Designing a minibinder against a DUF1722 domain-containing protein

The target is a DUF1722 domain-containing protein, possibly just one domain of it. Its site is a largely hydrophobic, helical surface with an adjoining loop and charged edges. Nothing here comes from a binding experiment: every structure and outcome is computed.

Target sequence: MIRTNRLEMARNVYAIINRYHEPGNHRRSLRKVWQHYVYPIYPMSLRTMMELLRIAREHQSPGEIPPGLYPLFEEWDKKRTPYTI

Starting binder, 92 residues: SALLQYAPLALALFRKRVFSEFDEARRALGEEGAKAEIRSMARTGIEVYESYMRRIEAAGAAGGDPARVRAIKAEIERQKRELREVIARESQ

Modelled complex:
Amino acid sequence: MIRTNRLEMARNVYAIINRYHEPGNHRRSLRKVWQHYVYPIYPMSLRTMMELLRIAREHQSPGEIPPGLYPLFEEWDKKRTPYTI
Amino acid sequence: SALLQYAPLALALFRKRVFSEFDEARRALGEEGAKAEIRSMARTGIEVYESYMRRIEAAGAAGGDPARVRAIKAEIERQKRELREVIARESQ
């Protein structure tokens, strides 16, 4: 396995956040997107993710979302009825 | 194909997420109060696995490695059976 360098990882995390984060949507809050979409691929604290996002913004070129991972999580999020609503 | 490459990891992580949400429901609603929600979530998980199975089958038809496809399909069916057992347990 080839290890992803820190900048490439930061750009990929930025791409994930850009695709899934929806301010004002509690299912797509920054914390929820970190928990459900970032952490499974890149285990890191929320604080670490925020630092990587700062770094990635300076490059203005988001990376790529790994294409094979997310269909399960996306379908789950679409179909799930939260118990609090 | 990237789908087949990631599928075993995706299935393992998805299972962990689903069961974590069962535990969250129990903490929020109590053991008895969570039963209906857990059954509903497990049925949703089965639907998600069925949708994922169709993607795996399409990758096989597009030239994916047949042995890899068979192994992934077997794991999907195993995880679906596990959710059916959850539904049965949460109906008592």

Binder helices 1 and 2 cover target L69, P71, L72, F73 and W76, with H36, P40 and R80 around them. Mutations are always in the binder, and each round is compared with the baseline, the best design so far.

1. Y49H changes a helix 2 tyrosine that grazes target L72, and A74E a helix 3 alanine with no stable target contact. Predicted binding is essentially unchanged, so the baseline stays. Neither new residue holds a contact, which suggests the glancing one matters little.

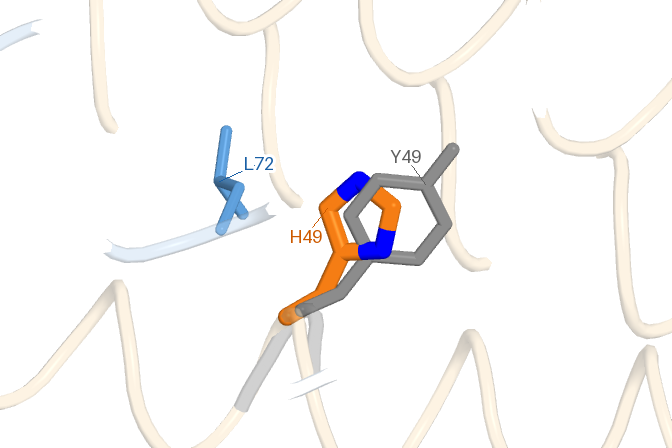
Y49H beside target L72, with the old side chain gray, the new one orange and target residues blue. Dashes in these pictures mark polar contacts in a single prediction; the text goes by what most predictions agree on, which may be fewer bonds.

2. M41R replaces a helix 2 methionine lying against target W76 and R80, while E47D shortens a glutamate that brushes target K79. The pair is predicted to impair binding and is dropped. No reliable binding mode emerges. An arginine beside target R80 could be repelled, though E47D may contribute.

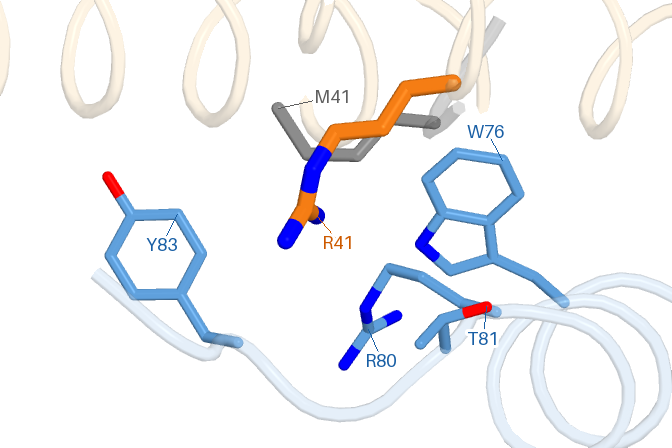
M41R with target W76, R80, T81 and Y83.

3. In helix 1, L3Y replaces a leucine skimming target G68, and L13F one resting on target P40. Predicted binding stays about level, and neither is kept. Binder Y3 reaches target G68 and P71, and binder F13 still meets target P40. There seems to be room for rings, but no evident reward.

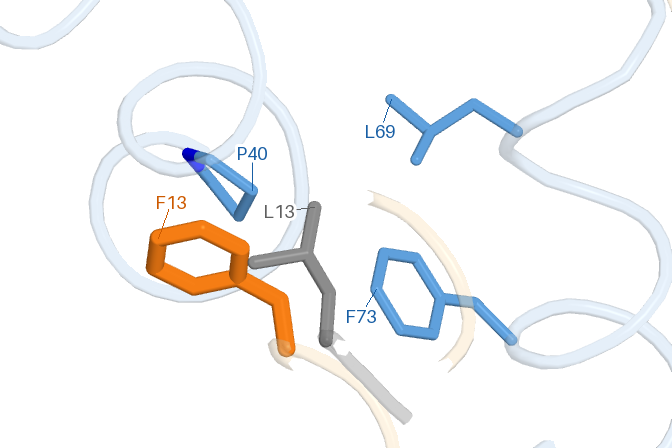
L13F with target P40, L69 and F73.

4. L11F and F14L exchange two helix 1 side chains: the leucine touches target L72, and the phenylalanine target L72, F73 and W76. The calculation disfavors the swap, which is discarded. The complex cannot be modelled with confidence. Leucine may underfill the aromatic patch, or the relocated ring may crowd it.

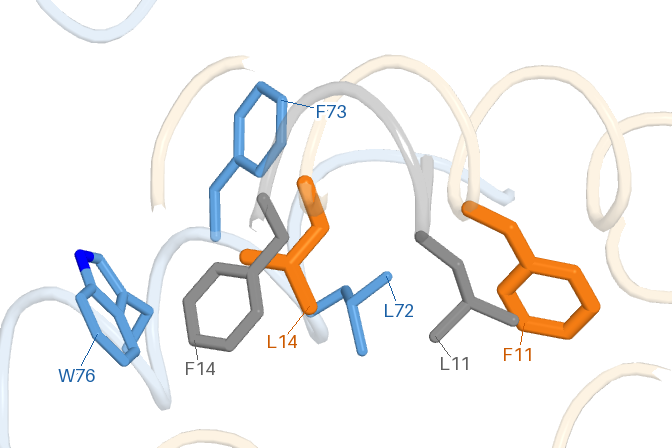
F14L and L11F with target L72, F73 and W76.

5. G45N adds a side chain where helix 2 just reaches target W76, and Y52W enlarges a ring lying on target P71 and L72. Predicted binding is reduced, so the baseline stands. The binder's placement becomes uncertain, perhaps because added bulk at either spot holds the helix away.

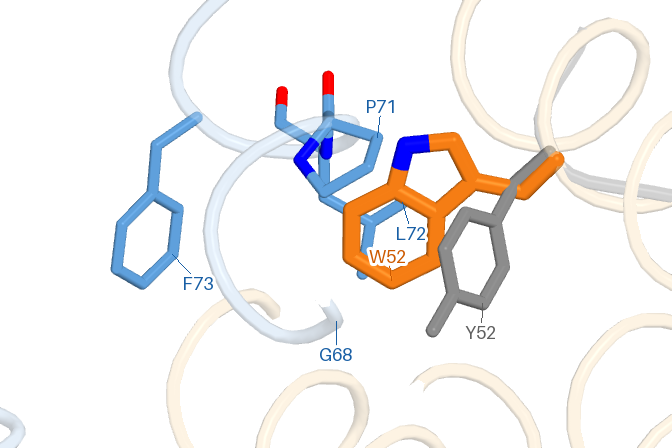
Y52W laid onto the earlier design's pose, with target G68, P71, L72 and F73.

6. L11M and V18F alter helix 1 residues touching target L72 and W76, respectively. The calculation finds little difference, and neither is adopted. Binder M11 keeps the contact with target L72, but binder F18 has no steady partner. Binder E21 leaves target W76 and R80, while binder E24 pairs with target K32 and binder S40 hydrogen-bonds to target R80. Gains and losses may cancel.

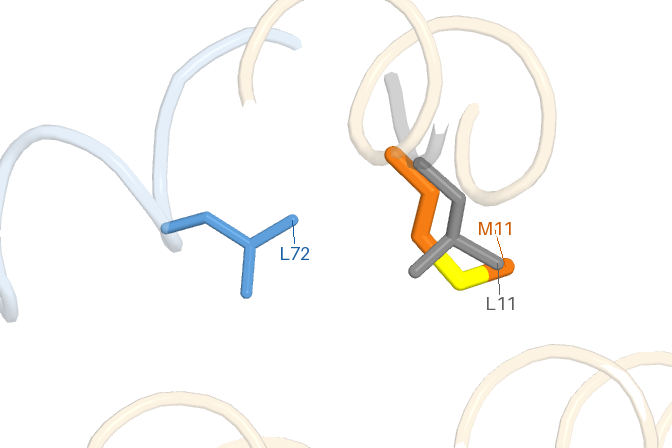
L11M against target L72.

7. In helix 2, E37M replaces a glutamate against target Y83, and M41I the methionine on target W76 and R80. Together they are expected to hurt and are set aside. No dependable pose is found. Isoleucine, branched near the backbone, may lack methionine's flexible reach, but its effect is not isolated.

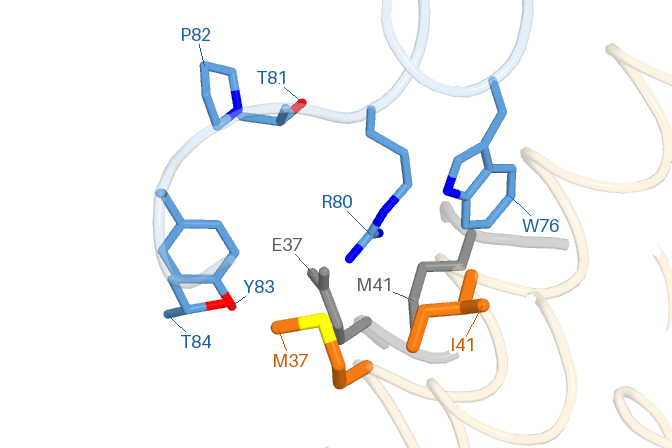
E37M and M41I with target W76, R80 and Y83 among the nearby residues.

8. E21L removes a helix 1 glutamate that hydrogen-bonds to target W76 and forms a salt bridge with target R80. A25L enlarges an alanine barely reaching target Y83. Predicted binding is reduced, and both are rejected. The docking is uncertain. Round 6 loses the same glutamate contacts without penalty, so greasy bulk at a polar edge may be the likelier problem.

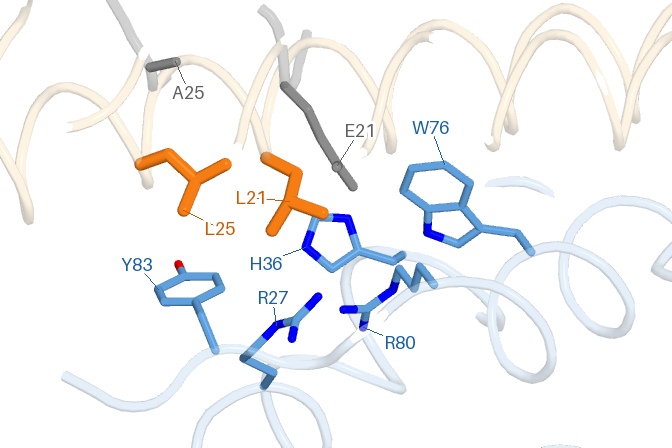
E21L and A25L with target R27, H36, W76, R80 and Y83.

9. Y6S shrinks a helix 1 tyrosine covering target P66, G68 and L69, and V18G removes the valine side chain on target W76. The calculation disfavors this variant, leaving the baseline in place. No convincing complex forms in the model. Both mutations remove packing surface, and glycine may also loosen the helix.

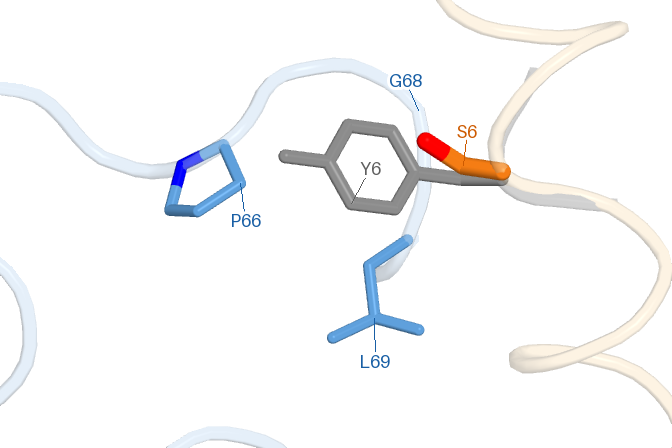
Y6S laid onto the earlier design's pose, with target P66, G68 and L69.

10. L9Q in helix 1 and A67E in helix 3 change residues with no lasting target contact. Predicted binding is improved, and both enter the baseline. Binder Q9 now lies against target L69, binder E67 stays clear, and binder R55 leaves target P71. Glutamine may suit a partly exposed rim, although the contacts don't fully explain the gain.

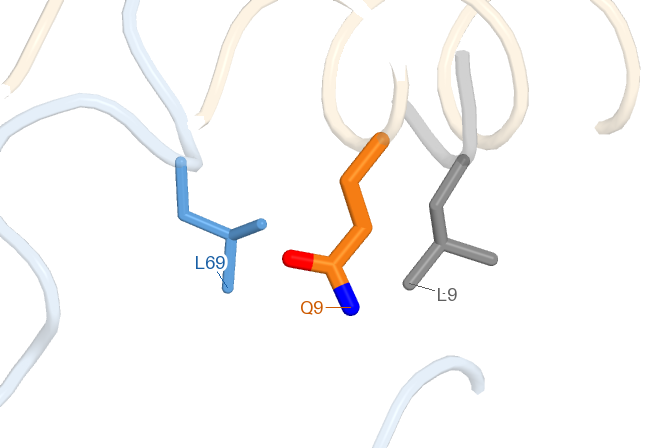
L9Q beside target L69.

11. Y6R replaces the ring on target P66 and G68, Y52A the ring on target P71 and L72, and R78E a helix 3 arginine without a stable contact. This combination is predicted to impair binding severely and is dropped. No trustworthy pose remains, plausibly because both tyrosines covering this end of the site are gone.

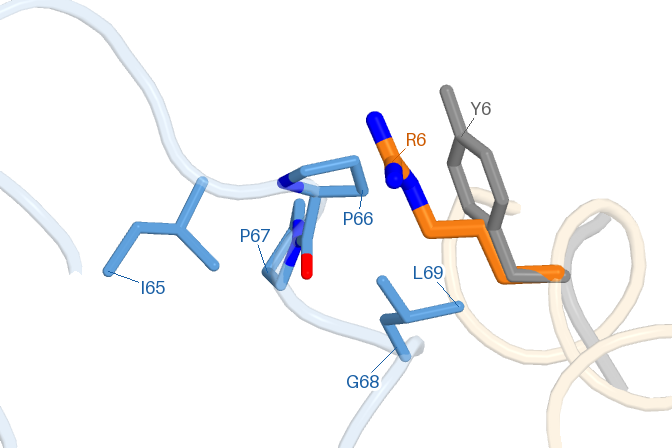
Y6R laid onto the earlier design's pose, with target I65 through L69.

12. In helix 1, L3E changes a leucine grazing target P71, and K16R a lysine with no steady partner. R17Y replaces an arginine that touches target H36 and F73, hydrogen-bonds to the former and pairs with target D77. Predicted binding is greatly improved, and all three carry forward. Binder R16 hydrogen-bonds to the target Q35 backbone and rests on target P40. Binder Y17 nestles among target H36, F73 and W76, hydrogen-bonding to the last, while binder E3 remains marginal. Binder E21 trades target W76 and R80 for target K32, and binder S40 and T44 hydrogen-bond to target R80. The new backbone bond and aromatic packing probably share the credit.

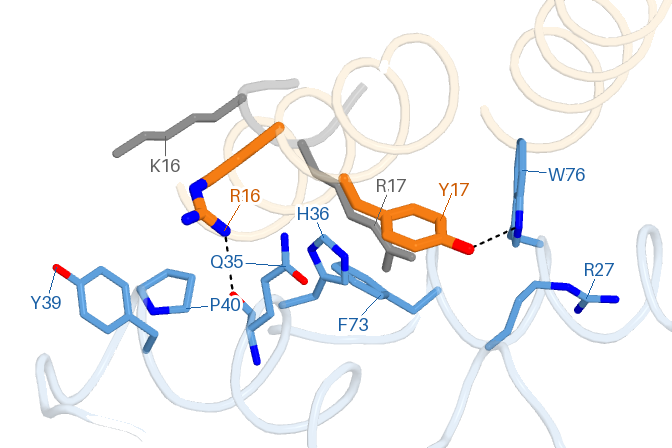
R17Y and K16R with target Q35, H36, P40, F73 and W76 among the nearby residues.

13. L13V shortens the leucine on target P40, L69 and F73, and R16I replaces the arginine bonded to target Q35. The pair is strongly disfavored by the calculation and is not kept. Binder V13 now meets target P40, I41 and Y70, and binder I16 retains only target P40. Binder Y17 loses its hydrogen bond, and binder Q9 leaves target L69. Despite new polar contacts elsewhere, helix 1 seems less well seated.

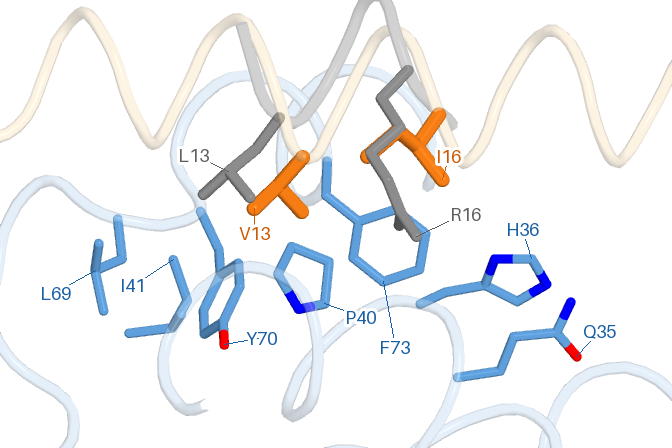
L13V and R16I with target Q35, H36, P40, I41, L69, Y70 and F73.

14. In helix 2, R39K changes an arginine with no persistent contact, and E47Y a glutamate lying against target K79. The pair is expected to help and joins the baseline. Binder Y47 spans target E75 and K79, while binder K39 has no partner. The ring plausibly packs along the aliphatic stems of those charged side chains, though it is not tested alone.

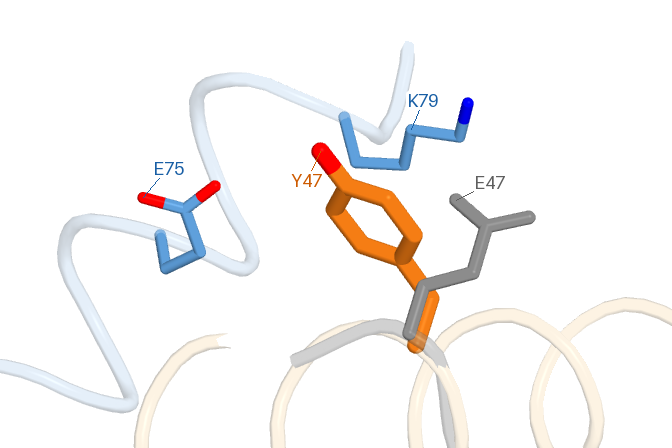
E47Y with target E75 and K79.

15. Y6R replaces the tyrosine on target P67, G68 and L69, R16Q the arginine bonded to target Q35, and Y17R the ring among target H36, F73 and W76. Predicted binding is reduced, so the baseline holds. Binder R6 touches target P66 and G68, and binder Q16 keeps only target P40. Binder R17 regains the salt bridge to target D77 but misses target W76, to which binder E21 returns. The restored bridge apparently cannot offset the lost rings and backbone bond.

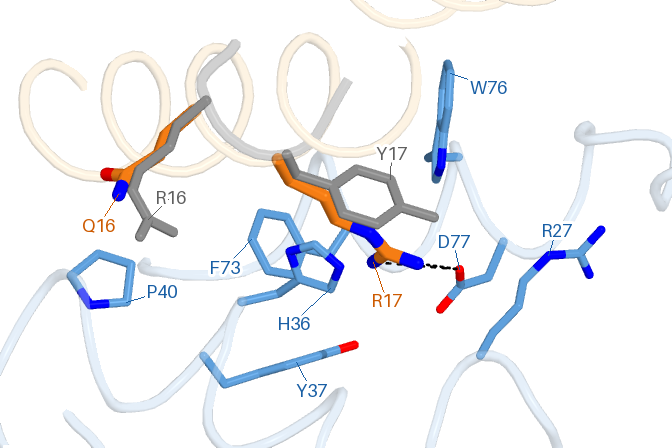
Y17R and R16Q with target H36, P40, F73, W76 and D77 among the nearby residues.

16. R16Y replaces the arginine on target Q35 and P40, and S51I a helix 2 serine against target E75. The calculation predicts much poorer binding, and both are discarded. Binder Y16 moves to target H36, losing the backbone bond, while binder I51 still touches target E75. Losing arginine's long, hydrogen-bonding side chain is a likely cause, though isoleucine beside a charge may also cost something.

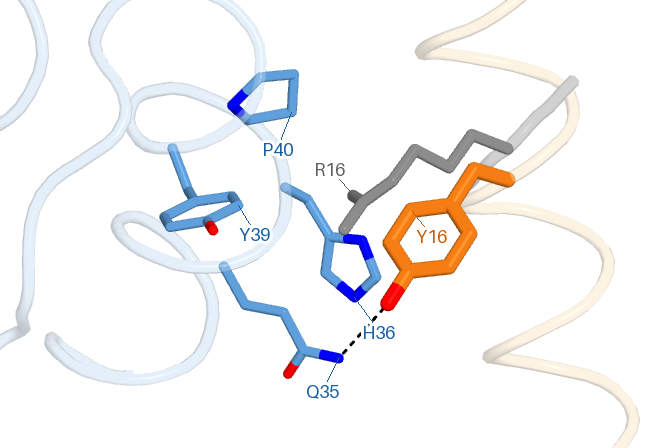
R16Y with target Q35, H36, Y39 and P40.

17. M41I changes the methionine on target W76, and Y52A strips the ring from target P71 and L72. These are expected to hurt badly and are dropped. The model no longer places the binder reliably, perhaps because helix 2 loses its grip at two separate points.

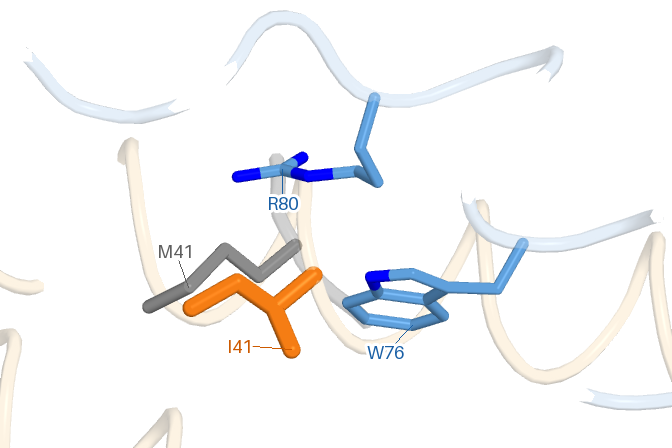
M41I with target W76 and R80.

The best design comes from round 14 and carries L3E, L9Q, K16R, R17Y, R39K, E47Y and A67E. Its predicted binding is far better than the start's, with a confidently modelled interface.

Final sequence: SAELQYAPQALALFRRYVFSEFDEARRALGEEGAKAEIKSMARTGIYVYESYMRRIEAAGAAGGDPERVRAIKAEIERQKRELREVIARESQ

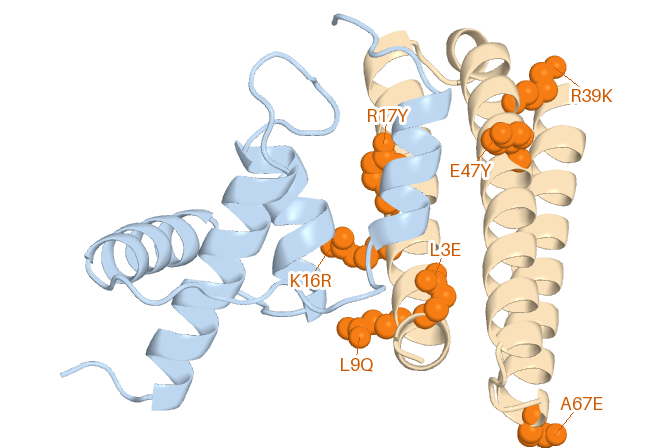
The final complex, with the target pale blue, the binder pale orange and side chains that differ from the start as orange spheres.

The predictions favor a hydrophobic center over target L69, L72, F73 and W76, supplied by binder L13, F14, V48 and flexible M41, with tyrosines at binder positions 6 and 52 covering the proline-rich end. They also favor arginine at binder position 16 to reach the target Q35 backbone, tyrosine at 17 to pack and hydrogen-bond at target W76, and tyrosine at 47 along target E75 and K79. The edges suit polar partners: binder E21 and E24 for target K32, and binder E37, S40 and T44 for target R80.

The calculation disfavors variants that shrink the central side chains, replace binder Y6, R16, M41 or Y52, or add bulk at binder positions 25 and 45. Because every mutation comes with others, the role of each position remains an inference.